# Side-chain swaps in a nanobody designed against a YopX domain protein

Target, a YopX protein domain-containing protein from unclassified Ignavibacteria: MSTADTKGPFTSIWGTKNNELFLQAKYIESRFGGVWKKEELCPFWMYEITGTNSNNVFSCGDFGIIKHFNGIDWLTFDGLTQKSLYGIYTIYNKIFAVGDRIILIGTNY

Starting nanobody (VHH): EVQLQASGGGLVQAGGSLRLSCAASGSFLKLETTAWYRQSPGKERELVAKSYKELTKYADSVKGRFTISNDAAKNTVDLQMNSLKPEDTAVYYCNAIVLITVDGDDDLDDVWGQGTQVTVSS

Predicted complex (target, then binder):
Amino acid sequence: MSTADTKGPFTSIWGTKNNELFLQAKYIESRFGGVWKKEELCPFWMYEITGTNSNNVFSCGDFGIIKHFNGIDWLTFDGLTQKSLYGIYTIYNKIFAVGDRIILIGTNY
Amino acid sequence: EVQLQASGGGLVQAGGSLRLSCAASGSFLKLETTAWYRQSPGKERELVAKSYKELTKYADSVKGRFTISNDAAKNTVDLQMNSLKPEDTAVYYCNAIVLITVDGDDDLDDVWGQGTQVTVSS
């Protein structure tokens, strides 16, 4: 099958120059080498997914949740804010997330 | 299949209180995110409160007056509404993201209950 099979709308997509894709919906899906895989269930709404490479991917959403993929595992970070985060962006070693009148800035060393 | 049934609406005077309850039934593993929305005539449906584990979010217009709570043993989500105002008059809908099993795999379903009318008189 050449398309992702998921419930609910896709909210965001990001990919590398090597045709590696990550799709955000109620779960995160990846496409490596033409093969789709369910990566991570998201039992809350997530709004944007982005990365610098396939070993450094971020997603953000409701309750101030940020998810991070390090190439092996997805980790969930919460407790920074309860405000929904609608956008997330990475540049060099910095992470920016924006939401309901809030900007979060982190550093990934 | 999962079903949500909302109850607890009614007529109340301004300054009064109501407690809405939403019960989940059917075939599911657990409730994940739970929420209450409301819709007044002529307006779009808006979020009132949502909850995931100990995390909560409230609309600015209800903060400090409304409290969302869950009872995992009863598979219910309640909305305690205090200090009610005529502006709170609306049909209230419960919503949940539920963990289910499809062909042996975990999946998520987005389920809505029927509305319950809340009317706040001045």

Residues are numbered sequentially along each chain, not by an antibody scheme. The starting binder covered a hydrophobic patch formed by target L41, P43, F44, F63 and I65, bordered by polar residues including K26, D62, S84, D100 and R101. All structures and outcomes here are computed predictions, with no experiment behind them. Each round swapped binder residues in the template, the best design up to that point.

## 1. K57R

K57, in CDR2, hydrogen-bonded to target S84 and formed a salt bridge with target D100. Arginine ranked about level with it. R57 kept the hydrogen bond and traded the salt bridge for packing on target F63, apparently an even exchange. The template stayed.

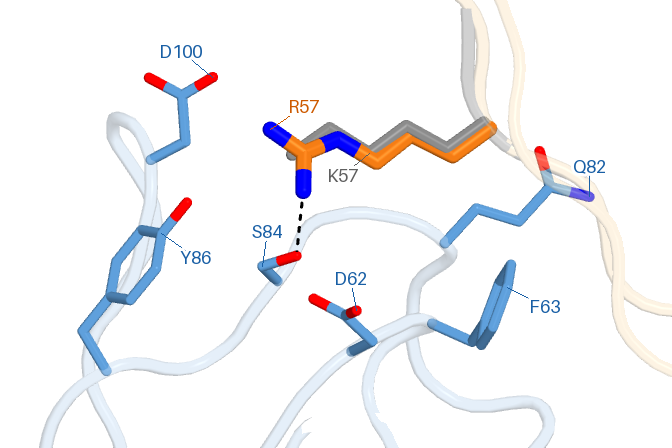
K57R near target F63, S84 and D100, with the old side chain gray, the new one orange and target residues blue. The close-ups each come from a single predicted structure, whose polar contacts are dashed; a bond that most other predictions lack is treated as absent in the text.

## 2. I97P

I97, in CDR3, rested against target P43 and F44. Proline was predicted to be severely damaging and was discarded. The complex could not be modelled reliably, perhaps because proline restricts the backbone and removes an amide hydrogen.

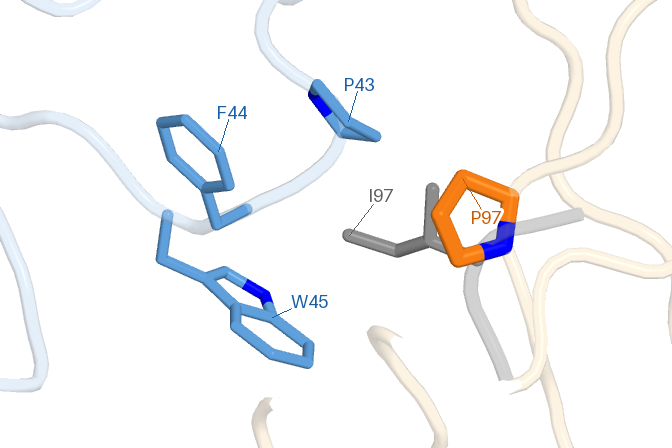
I97P beside target P43, F44 and W45.

## 3. Y52W

Y52, in CDR2, lay against target P43, F44 and F63. Tryptophan was predicted to be tolerated, without displacing the template. It also reached target I65, but binder L55 lost that contact, suggesting that packing was merely redistributed.

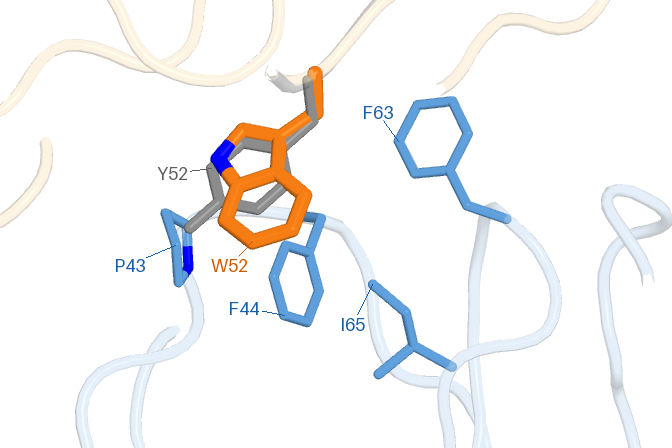
Y52W with target P43, F44, F63 and I65.

## 4. Y52R + L108D + D109E

Y52 covered target P43, F44 and F63. In CDR3, L108 contacted target K26, L41, C42 and P43, while D109 grazed K7 and K26. The variant scored far below the template and had no dependable binding pose. Putting charges on two hydrophobic contacts was a plausible cause, though no swap was isolated.

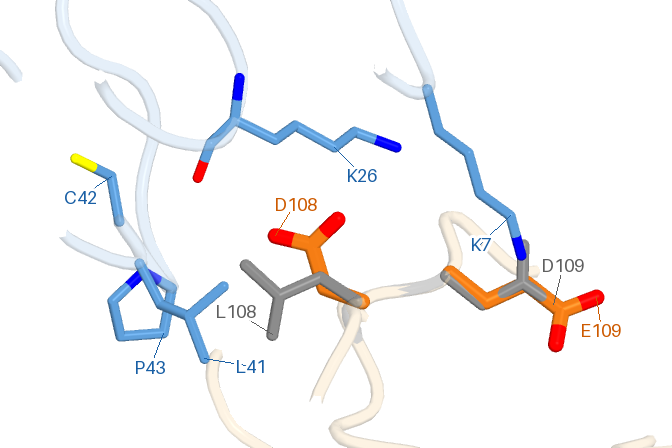
L108D + D109E, overlaid on the earlier design's pose, near target K7, K26, L41 and P43.

## 5. D109V

D109 only brushed target K7 and K26. Valine left the ranking essentially unchanged and was not adopted. It made no persistent target contact, so this position probably contributed little.

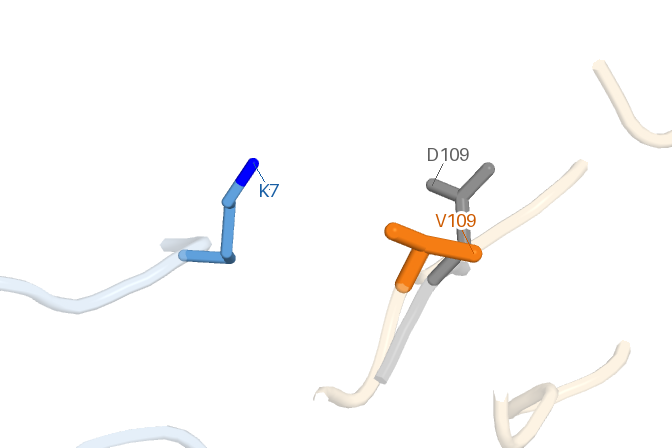
D109V near target K7.

## 6. L99S + D107G + D110P

These CDR3 residues touched the target lightly: L99 at L41, D107 at K7, Y27 and K38, and D110 at K26 and W45. The combination was computed to be highly unfavorable and was dropped. No reliable pose emerged. Such marginal contacts hardly explained the loss, but glycine and proline may have disturbed the loop's shape.

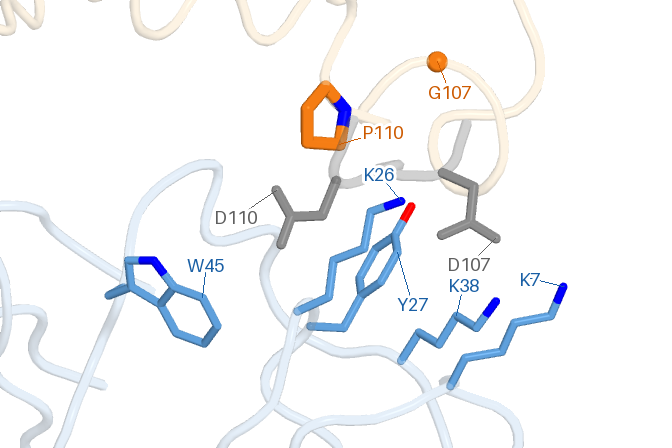
D107G + D110P with target K7, K26, Y27, K38 and W45.

## 7. K57Q

K57 still engaged target S84 and D100. Glutamine ranked better and entered the template. Q57 gave up the salt bridge but kept the S84 hydrogen bond, packed against target F63 and hydrogen-bonded to its backbone. Binder framework residue D60 also gained a salt bridge with target K83. A neutral amide seemed to suit this mixed-charge edge better than a cation.

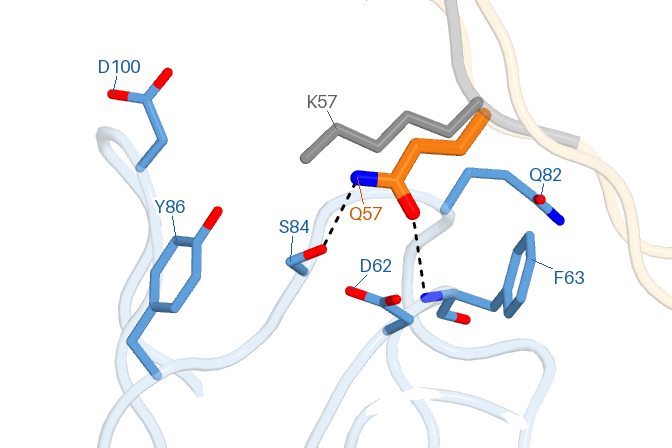
K57Q among target F63, S84 and D100.

## 8. T33V

T33, in CDR1, hydrogen-bonded to the backbone of target P43 and contacted F63. The similarly sized valine scored about the same, and threonine was retained. V33 packed on target P43 and F44 without the hydrogen bond. Binder I97 lost contact with target F44 and W45, while binder T56 and Q57 gained hydrogen bonds to target Q82, possibly balancing the losses.

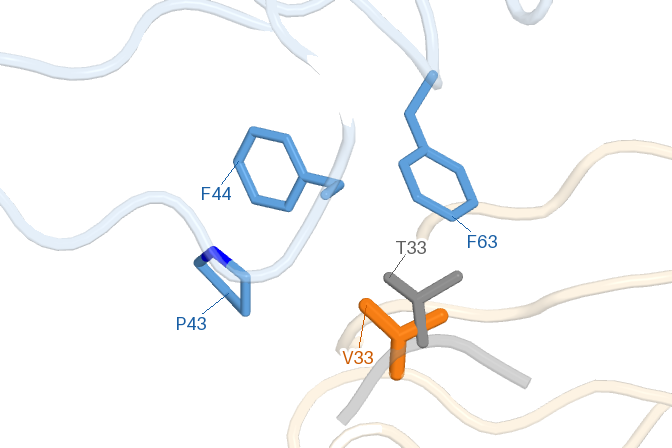
T33V beside target P43, F44 and F63.

## 9. Q57K + I100V + D109E

Q57 bonded to target S84 and the F63 backbone. Binder I100 had no stable target contact, and D109 skimmed target K26. This set ranked worse and was not kept. K57 regained its salt bridge to target D100, but the F63 contacts and binder D60's bridge to target K83 disappeared. Neither V100 nor E109 engaged the target, so the reversal of round 7 was the likeliest cause.

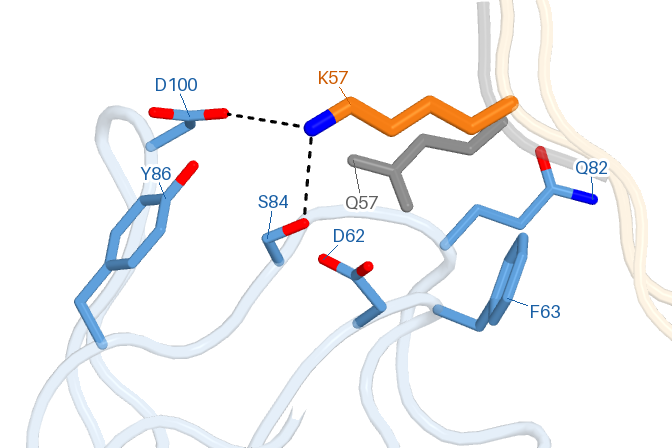
Q57K near target F63, S84 and D100.

## 10. Y52W + L55Y + L108F

Y52 contacted target P43, F44 and F63, and L55, also in CDR2, contacted F63 and I65. L108 lay on target K26, L41 and P43, with a backbone hydrogen bond to K26. The trio was predicted to be advantageous and became the template.

W52 kept the same partners, Y55 added packing and a hydrogen bond with target D78, and F108 lost the backbone bond but reached target Y27. Larger aromatic side chains probably covered the patch more fully. This round could not apportion credit, although Y52W alone had been neutral.

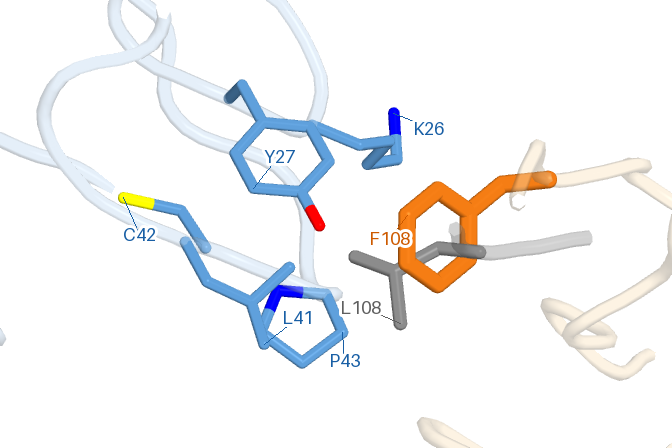
L108F against target K26, Y27, L41 and P43.

## 11. F108Y

F108 sat against target K26, Y27, L41 and P43. Tyrosine scored below it and was rejected. Y108 touched target C42 but lost Y27, and a new backbone hydrogen bond between binder T33 and target P43 did not compensate. The hydroxyl may have shifted the ring within a largely nonpolar site.

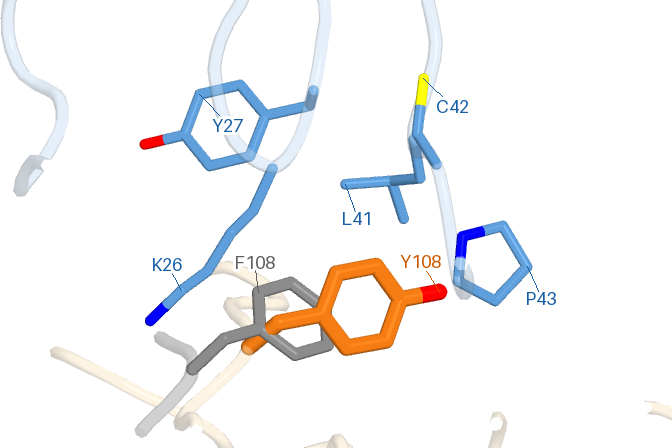
F108Y with target K26, Y27, L41, C42 and P43.

## 12. D107N

D107 leaned on target K7. Asparagine was predicted to be tolerated but brought no gain, so the template stood. The contact became marginal, suggesting that neither it nor the negative charge mattered much.

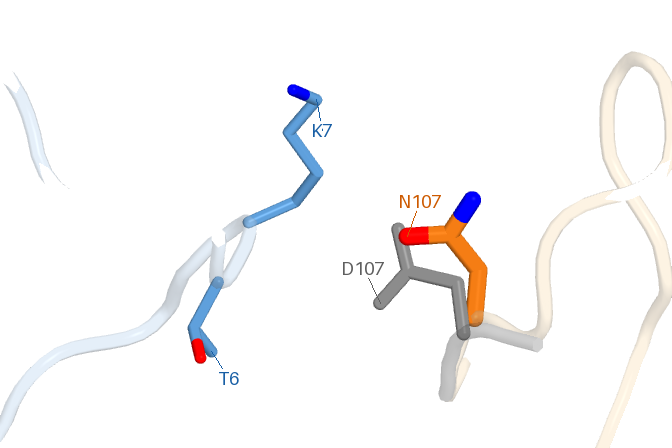
D107N near target T6 and K7.

## 13. Q57R

Q57 contacted target F63, K83 and S84, hydrogen-bonding to S84 and the F63 backbone. Arginine was computed to be unfavorable, and glutamine stayed. R57 packed on target F63, Q82 and K83, but lost both bonds and placed its positive charge near K83. Either effect could have been costly. The result fitted round 1, where arginine had only matched lysine.

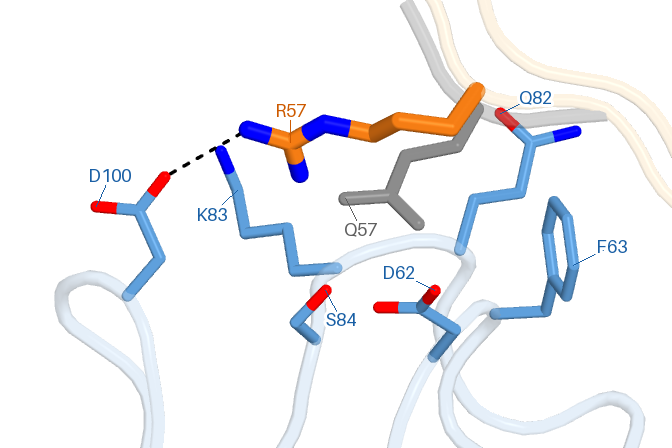
Q57R among target F63, Q82, K83 and S84.

## 14. F108L

F108 spanned target K26, Y27, L41 and P43. Restoring leucine ranked worse, leaving the template unchanged. L108 kept every partner except Y27, which implicated that aromatic contact. This single reversal indicated that L108F had contributed to the gain in round 10.

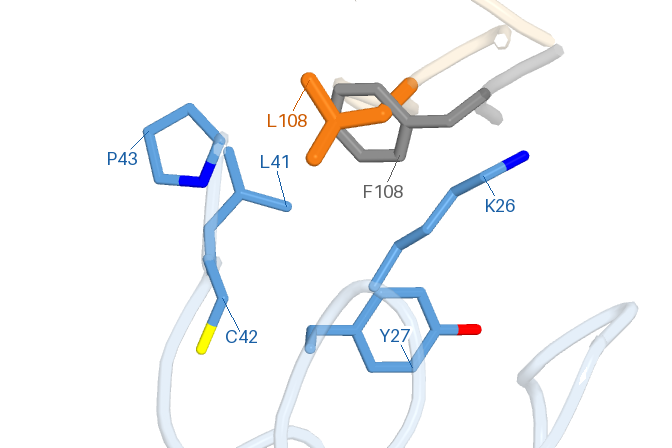
F108L beside target K26, Y27, L41 and P43.

## 15. T33E

T33 hydrogen-bonded to the backbone of target P43 and touched F44. Glutamate scored above the template and was carried forward. E33 bonded backbone-to-backbone with target P43, hydrogen-bonded to the W45 backbone and packed along F44, D62 and F63. Binder K50 and D106 gained hydrogen bonds to target Y47 and Y27, respectively. Glutamate's longer reach apparently outweighed its proximity to the like-charged target D62, perhaps helped by the positive charge of binder K50.

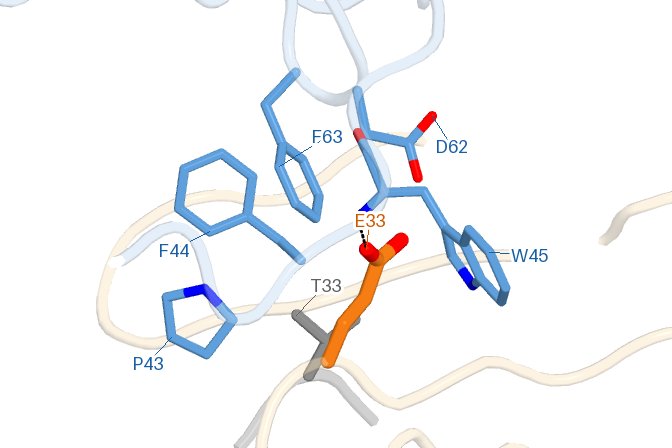
T33E with target P43, F44, W45, D62 and F63.

## 16. F108L

With E33 in place, F108 still contacted target K26, Y27, L41 and P43. Leucine was computed to be unfavorable here too and was not adopted. L108 formed a backbone hydrogen bond to target K26, but its Y27 contact and binder D106's bond to Y27 were both missing. Engaging Y27 again appeared to matter.

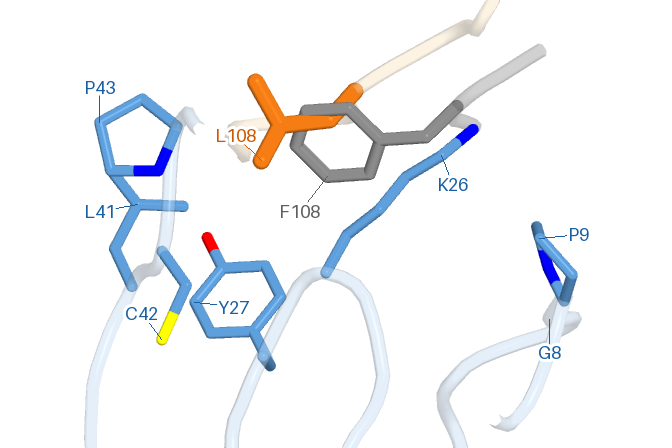
F108L near target K26, Y27, L41 and P43.

## What the predictions favor

The best design came from round 15 and carried T33E + Y52W + L55Y + K57Q + L108F. It ranked far better than the start, with a confidently predicted interface.

Final sequence: EVQLQASGGGLVQAGGSLRLSCAASGSFLKLEETAWYRQSPGKERELVAKSWKEYTQYADSVKGRFTISNDAAKNTVDLQMNSLKPEDTAVYYCNAIVLITVDGDDDFDDVWGQGTQVTVSS

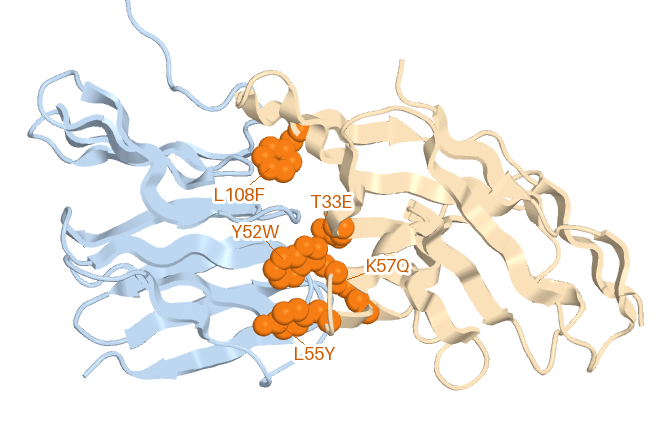
The final complex, with the target pale blue, the binder pale orange and side chains that differ from the start as orange spheres.

The predictions favored hydrophobic coverage of the target's central patch. Binder position 108 did best with phenylalanine, which reached target Y27 where leucine and tyrosine did not. Position 52 accepted tyrosine or tryptophan over target P43, F44 and F63, and I97 packed alongside. Y55 linked target F63 and I65 to D78, although its benefit was never isolated.

Around the patch, the models preferred polar side chains able to reach the target's backbone: glutamate at binder position 33 for W45, and glutamine at 57 for F63. Binder K50 paired with target D62, and binder D60 with target K83 and R101, though neither was varied. Single swaps at 107 and 109 made little difference.

The predictions argued against a positive charge at 57 and proline at 97. Less certainly, since these swaps came in groups, they also disfavored charges at 52 and 108, and glycine or proline elsewhere in CDR3.